A valine, flanked by a cysteine and a threonine, sits on a helix at the site examined here. It belongs to the target, a DUF982 domain-containing protein from the Rhizobium/Agrobacterium group, and the binder is a 123-residue nanobody. All structures and outcomes described below are model predictions, and none comes from an experiment.

Target sequence: MEEKMHDRRITPSVPWRTPVYVRIGHGASEAINDAHEALHYLNVRWPTERGKKYTLACVTCANAVERRESAEVAREAFIAAAIEALILA

Starting nanobody: EVQLLESGGGEVQPGGSLRLSCAASGFTFSDSVMSWYRQAPGKQREWVSTITDDGGTGYAESVKGRFTISRDNAKNTLYLQMSSLRAEDTAVYYCAKPNFIGGIFLGSSGPYWGQGTLVTVKP

Predicted starting complex, target first:
């Protein structure tokens, strides 16, 4: 049985046409390229203040990863969350 | 145990309206994010709308301006008001509770689902 990475180049997430750049803290900005990477930031890297846009971004990005929503709708939701959190670069 | 029971589906003419309800039990409804999804025959289940515990809302582009999600925490009930219905809205509609543990979203576990209610918009 295949393990976490499948050799056939079928990805679970469609790359965004344009990355979203975020800056957490004082470091360099980081490029977020798809809903899967966005979920990682939402779950692991996000600032402690979590408002309505954060929650909607989590749901929307998860739906895009599961192919229940378009990748670009997830990108828009992630941008809104980043603005709310004051981390959009 | 999380239980979600949808109702209010039926047949409607194009341009018509329906209100779906979802009775929830087995968790603290007022603390939960709630969502609606739909699945047309032969298609993948798709997200429709989400409402947060504090009243924030989000909608799929295909339903924005036509559907309104709402909740009544006193009745543990989620609603979807559908207006300006089109043939493309024909689907089984599912109530869903996204999976949060300790305030962390666990998207890989998937939402808890109801049994669904059928909405048919006549051609």
């Amino acid at each position: 049985m295949e393990e976490k990475m499948h050799d056939r180049r079928i990805t679970p997430s469609v790359p965004w046409r344009t990355p979203v750049y975020v800056r957490i803290g004082h470091g360099a900005s980081e490029a977020i390229n798809d809903a899967h990477e966005a979920l990682h930031y939402l779950n692991v890297r996000w600032p402690t203040e979590r408002g309505k846009k954060y929650t909607l971004a989590c749901v929307t990005c998860a739906n895009a990863v599961e192919r229940r929503e378009s990748a670009e709708v997830a990108r828009e939701a992630f941008i809104a969350a980043a603005i709310e959190a004051l981390i959009l670069a | 145990e999380v239980q979600l029971l949808e109702s209010g589906g039926g047949e409607v003419q194009p341009g018509g309206s329906l209100r779906l309800s979802c009775a929830a039990s087995g968790f603290t409804f007022s603390d939960s994010v709630m969502s609606w999804y739909r699945q047309a025959p032969g298609k993948q289940r798709e997200w429709v709308s989400t409402i947060t515990d504090d009243g924030g809302t989000g909608y799929a582009e295909s339903v924005k301006g036509r559907f309104t999600i709402s909740r009544d925490n006193a009745k543990n009930t989620l609603y979807l008001q559908m207006s300006s219905l089109r043939a493309e809205d024909t689907a089984v509609y599912y109530c869903a509770k996204p999976n949060f543990i300790g305030g962390i979203f666990l998207g890989s576990s998937g939402p808890y689902w109801g049994q669904g209610t059928l909405v048919t918009v006549k051609p």

Residues are numbered sequentially along each chain, without an antibody numbering scheme. Every substitution is in the nanobody, and each mutant is made from and compared with the best design so far, called the working design.

The first mutant combines T50Y in CDR2 with G103Y/G107L in CDR3. The starting nanobody has no reliable placement on the target, so the original residues have no assignable contacts. Predicted affinity decreases. The mutant, with three bulkier side chains, cannot be placed either, leaving the loss without a structural explanation.

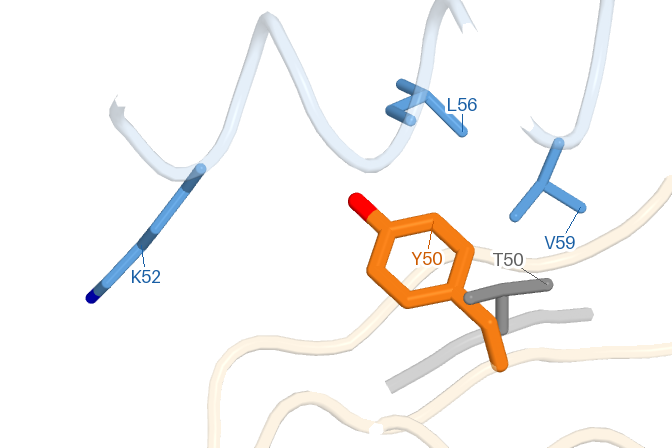
T50Y is shown with the old side chain in gray, the new one in orange, and target K52, L56 and V59 in blue. The close-ups each come from a single predicted structure, whose polar contacts are dashed; the text follows the consensus of the predictions, so the two can differ.

F105Y/P111F adds a hydroxyl to one CDR3 ring and exchanges a proline for an aromatic residue, again at positions with no known partners. This mutant underperforms the starting design in silico. Its binding mode remains uncertain, and the two effects cannot be separated.

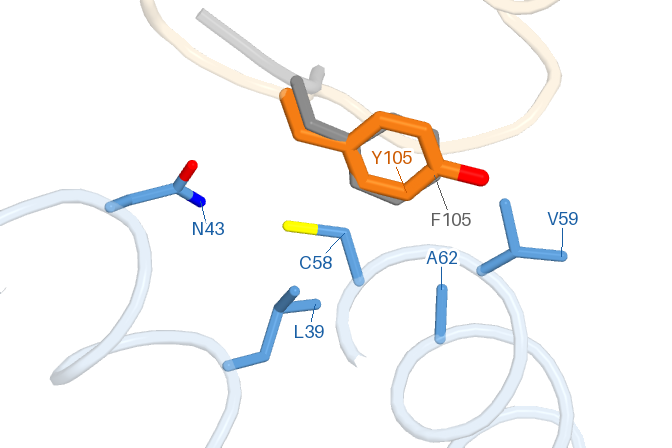
F105Y is shown with target L39, N43, C58, V59 and A62.

T57Y/F100Y introduces tyrosines into CDR2 and CDR3, replacing residues whose contacts are likewise undefined. The pair is predicted to weaken binding. Although tyrosine is common in antibody interfaces, these two yield no convincing complex.

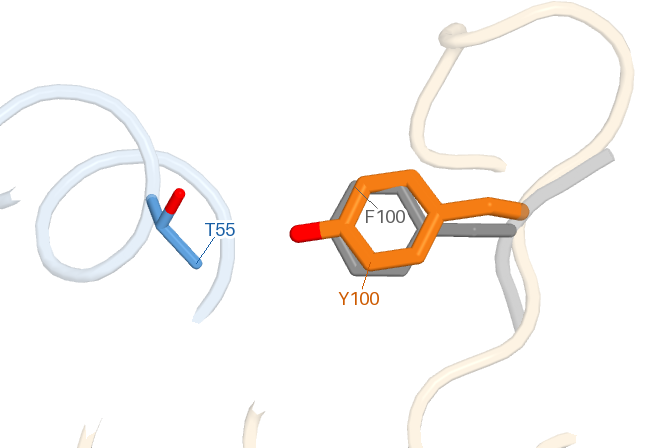
F100Y appears alongside target T55.

G56V/P98L/I104R replaces a CDR2 glycine and a CDR3 proline and isoleucine, none with an established contact. Predicted affinity increases greatly, and the mutant becomes the working design. The nanobody now has a defined position: its L98 rests against target V59, its R104 lies against target N43, and its V56 grazes target K52 and L56. Leucine is a natural nonpolar partner for valine, and removing proline may also let CDR3 adopt a more suitable shape, but no single substitution can be credited.

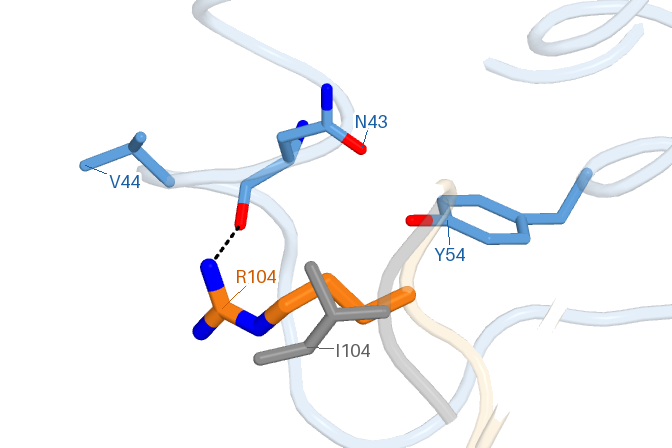
I104R is shown with target N43, V44 and Y54.

T50L/G58V alters two CDR2 residues. In the working design, T50 sits against target L56 and V59, while G58 only just reaches L56. The modelled interface deteriorates. The new V58 packs against target L56, but L50 retains only V59. Nanobody W47 loses its packing with target T60 and its backbone hydrogen bond to R68, and nanobody T52 leaves target T55. In CDR3, F105 gains a backbone hydrogen bond to target Y54, while R104 approaches the like charge of target R50. The added bulk plausibly disturbs how the nanobody sits on the helix.

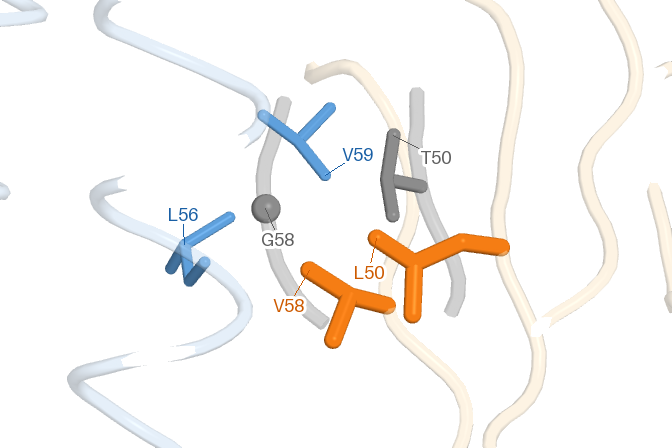
T50L/G58V is drawn with target L56 and V59.

In Y59T/F100V/G103D, the original Y59 of CDR2 has no persistent partner, F100 lies against target T55 and C58, and the G103 backbone hydrogen-bonds to target R50. The mutant is predicted to bind far worse, and it has no dependable placement. Loss of the ring at position 100 or of glycine's flexibility at 103 could contribute.

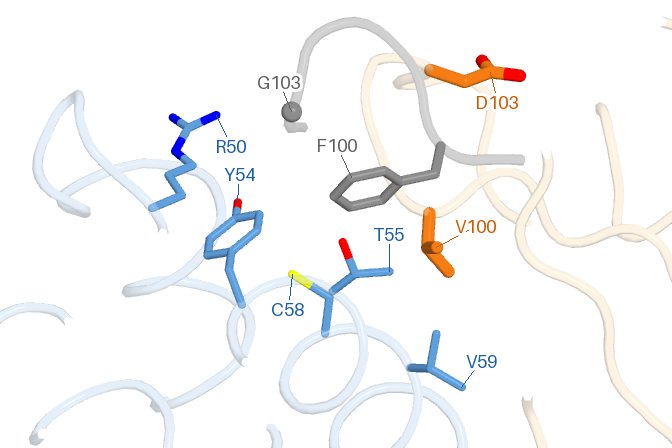
F100V/G103D is overlaid on the working design's pose, with target R50, Y54, T55, C58 and V59.

V56I/G58K/F105G spans CDR2 and CDR3. Nanobody V56 brushes target K52 and L56, and G58 also skims L56. F105 packs against target L39 and A62 and makes a backbone hydrogen bond to N43. Predicted affinity decreases sharply, and no new contacts can be assigned. Removing the ring probably costs nonpolar packing, and a lysine may be poorly accommodated beside the target leucine.

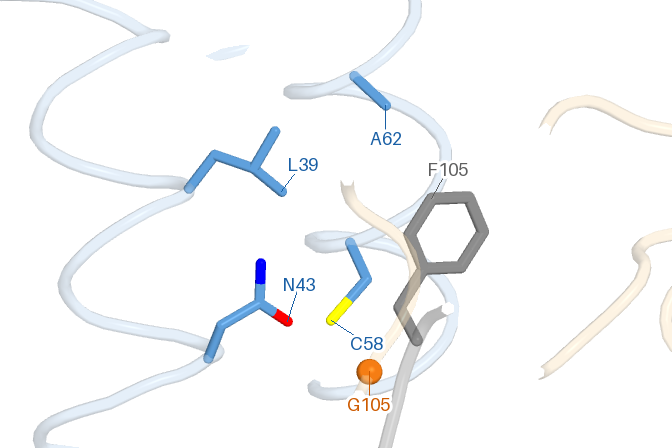
F105G is shown with target L39, N43, C58 and A62.

V33Q/F100H/G103Y changes V33 of CDR1, which contacts target T55, along with F100, which contacts T55 and C58, and G103, the backbone partner of target R50. It underperforms by a wide margin in silico and adopts no reliable orientation. One possible cause is that two nonpolar side chains around target T55 become more polar, although replacing the glycine may also distort CDR3.

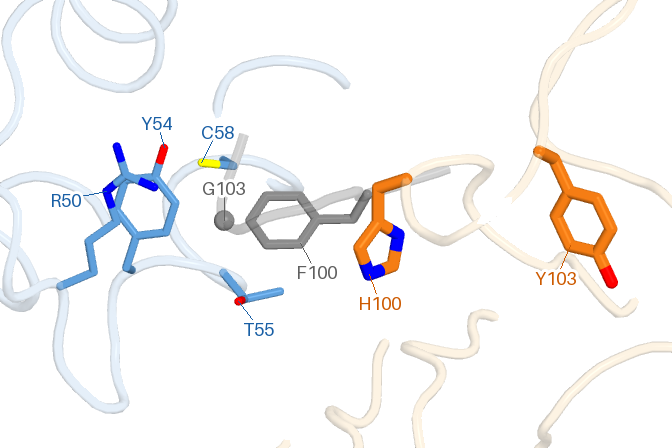
F100H/G103Y is superimposed on the working design's pose, with target R50, Y54, T55 and C58.

V56G/F105G removes both the valine near target K52 and L56 and the ring that meets target L39 and A62. These substitutions are predicted to weaken binding. G56 keeps only a marginal contact with target K52, and G105 with N43 and Y54. The nanobody shifts, so that its W47 trades target T60 for V59, its T52 meets L56 and its D54 meets K52. These new contacts apparently do not compensate for the missing side chains.

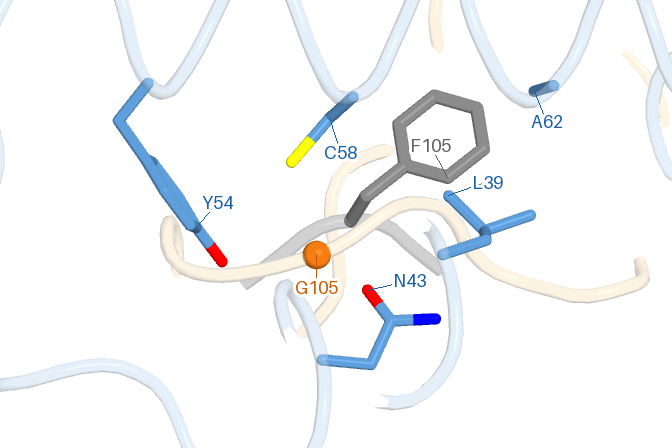
F105G appears with target L39, N43, Y54, C58 and A62.

V56I/F105Y slightly enlarges the same two residues, one at the edge of target K52 and L56 and the other against L39 and A62. Predicted affinity is essentially unchanged, and the working design is retained. I56 packs more fully against both of its partners, while Y105 keeps the backbone hydrogen bond to target N43 and lies against C58 and A62. Both positions seem to tolerate a similar side chain, although opposing effects could cancel.

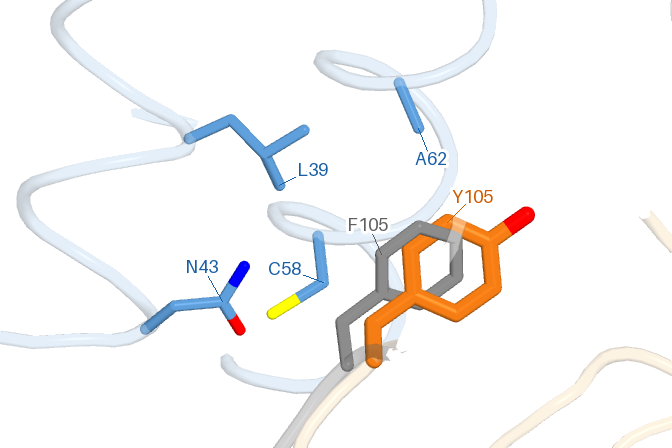
F105Y is drawn with target L39, N43, C58 and A62.

V56G/R104Y/F105Y removes the valine bordering target K52 and L56, replaces the arginine on target N43, and adds a hydroxyl to the ring on L39 and A62. The modelled interface deteriorates severely, to the point that no pose can be trusted. Because F105Y is tolerated alongside V56I, the likelier causes are V56G, R104Y or their combination.

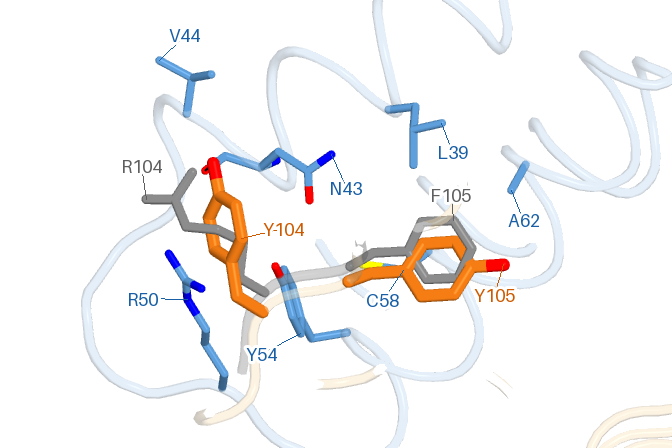
R104Y/F105Y is shown with target L39, N43, V44, R50, Y54, C58 and A62.

D54E/N99Q lengthens a CDR2 side chain and a CDR3 side chain by one methylene each. Neither original residue contacts the target consistently. The mutant is predicted to bind better, and both substitutions are carried forward. E54 now packs against target K52, whereas Q99 still has no regular partner. Nanobody R45 and S108 gain backbone hydrogen bonds to target R68 and E66, respectively, and F105 reaches target V59. In exchange, nanobody Y37, T50 and F100 lose their respective packing with target R68, V59 and C58. The longer acid may reach the positively charged lysine more easily, though no salt bridge is seen and N99Q may contribute indirectly.

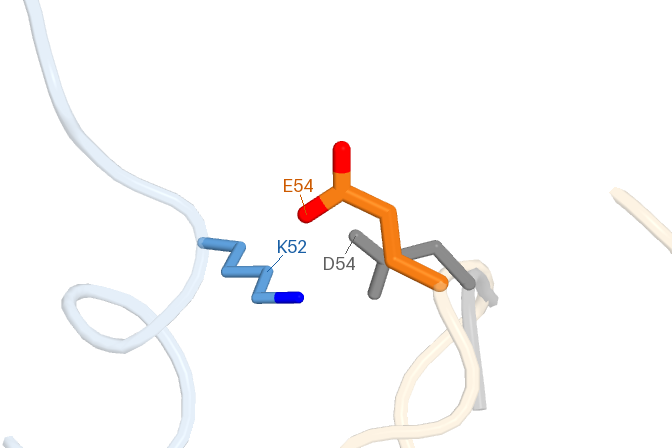
D54E appears beside target K52.

D31K/P111T reverses a charge in CDR1 and removes a proline from CDR3, at positions with no lasting target contact. It outperforms the working design in silico and takes its place. Neither new residue engages the target steadily, but nanobody T50 regains its packing against target V59. The contacts do little to explain the gain, which may reflect loop shape or overall charge.

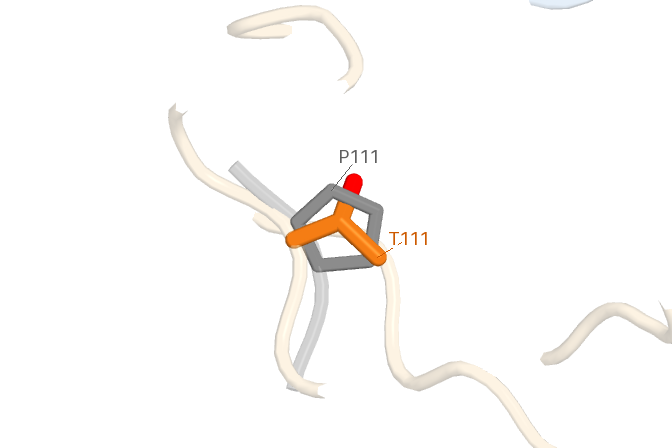
P111T is shown with no target residue near enough to be drawn.

V56G/S108G removes two side chains. In the current working design, V56 packs against target K52 and L56, and S108 of CDR3 hydrogen-bonds to target E66 through both backbone and side chain. A large decrease in predicted affinity follows. The glycines make only glancing contact with those partners. Although nanobody T52 gains target L56, W47 loses target V73, E54 loses K52, and the salt bridge from framework K64 to target E76 disappears. Lost packing, lost hydrogen bonds and greater loop flexibility may together loosen the wider interface.

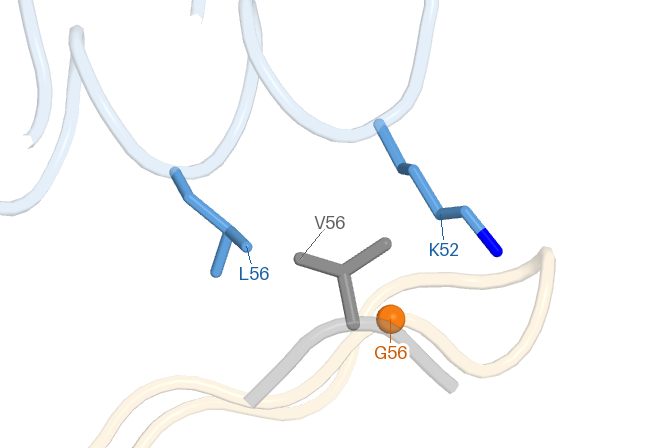
V56G is drawn with target K52 and L56.

G58S/L98Y enlarges the glycine that skims target L56 and the leucine that rests on target V59. The mutant is predicted to bind much worse. S58 and Y98 pack against those same residues, and the backbones of nanobody G103 and F105 recover hydrogen bonds to target R50 and N43. However, nanobody W47 loses target T60 and V73, and T50 loses V59. The larger residues may preserve their own contacts while pushing other parts of the nanobody away.

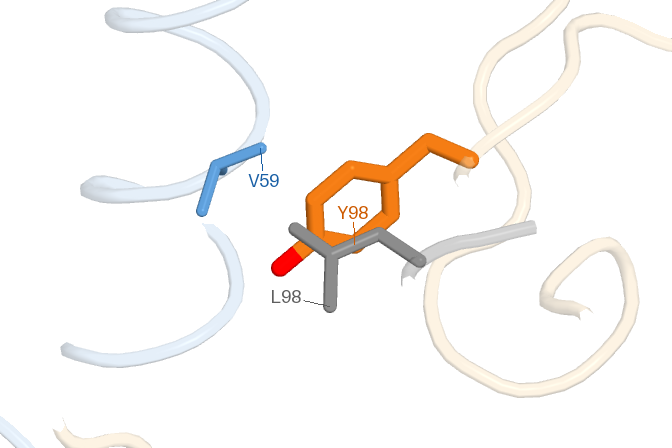
L98Y is shown next to target V59.

V56Y/L98D/G107S replaces the valine on target K52 and L56, the leucine on target V59, and a glycine in slight contact with target E66. The combination is predicted to weaken binding substantially. Y56, D98 and S107 only graze target K52, V59 and A62, respectively. Some contacts form elsewhere, including nanobody Y37 with target R68, but W47 loses target V73, E54 loses K52, and the K64 salt bridge breaks. A carboxylate is a poor match for a nonpolar valine, making L98D a plausible contributor, though it is not tested alone.

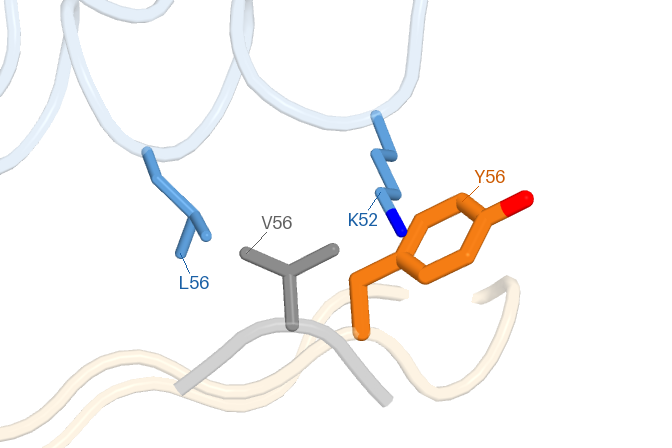
V56Y appears with target K52 and L56.

E54T/G58L/G107R shortens the residue lying against target K52 and puts large side chains on the glycines bordering target L56 and E66. The modelled interface deteriorates drastically, and the nanobody can no longer be positioned with confidence. Crowding at either glycine or loss of the acid beside the target lysine could be responsible.

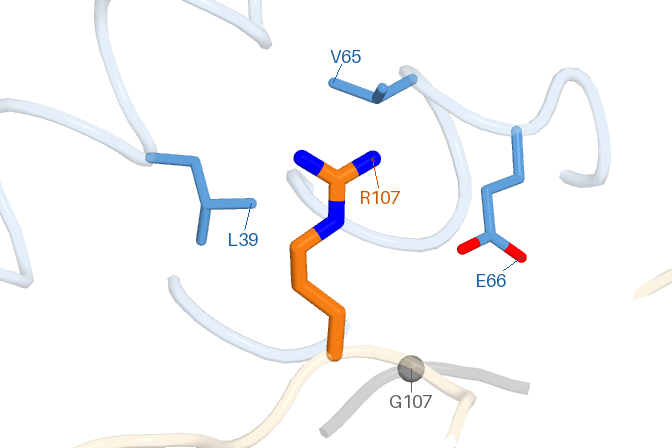
G107R is shown with target L39, V65 and E66.

G58A/F105Y adds a methyl group to the glycine beside target L56 and a hydroxyl to the ring that now covers target C58, V59 and A62. This mutant underperforms in silico. A58 packs against target L56, and Y105 keeps all of the ring's partners. Nanobody T52 also meets L56, while E54 separates from target K52. Given the earlier tolerance of F105Y, the result suggests that even a small side chain at position 58 displaces CDR2.

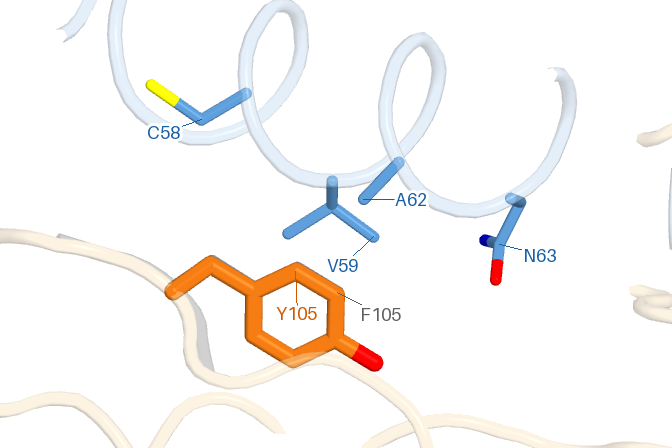
F105Y is drawn with target C58, V59, A62 and N63.

The best design overall carries D31K/D54E/G56V/P98L/N99Q/I104R/P111T. It is predicted to bind far better than the starting nanobody, and its interface is modelled with confidence.

Final nanobody: EVQLLESGGGEVQPGGSLRLSCAASGFTFSKSVMSWYRQAPGKQREWVSTITDEGVTGYAESVKGRFTISRDNAKNTLYLQMSSLRAEDTAVYYCAKLQFIGGRFLGSSGTYWGQGTLVTVKP

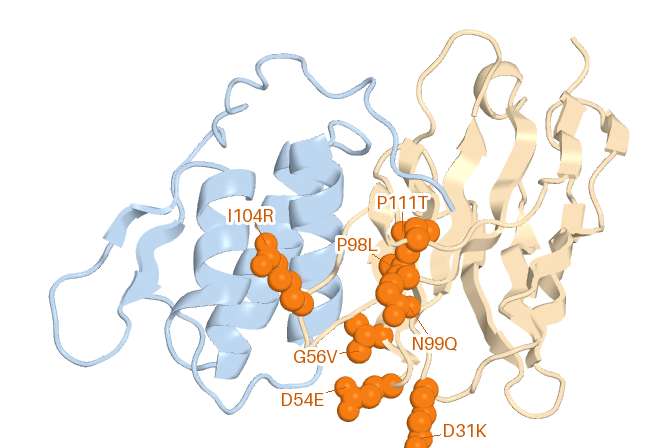
The whole final complex is shown with the target in pale blue, the nanobody in pale orange, and side chains that differ from the start as orange spheres.

The predictions favor a binder that covers the target helix from T55 to A62 with closely fitting, largely nonpolar side chains. In the nanobody, this means leucine at 98 against target V59, valine or isoleucine at 56 against K52 and L56, and an aromatic ring at 105 over C58, V59 and A62. Nanobody V33, T52 and F100 surround target T55, and the compact T50 meets L56 and V59.

Around this patch, the favored design places E54 against target K52 and R104 against N43, with S108 hydrogen-bonded to E66. The framework also carries much of the interface: W47 lies against target T60, N63, E69 and V73, Y37 hydrogen-bonds to N63, Q44 and R45 engage the region of E66 and R68, and K64 pairs with E76.

The predictions disfavor mutants that add a side chain at nanobody position 58, reduce 56, 105 or 108 to glycine, put an acid or a bulky ring at 98, or replace F100, G103 or G107. These preferences are inferred from combined substitutions, so each remains provisional. A new local contact tends not to improve predicted binding when it comes at the expense of established CDR2 or framework contacts.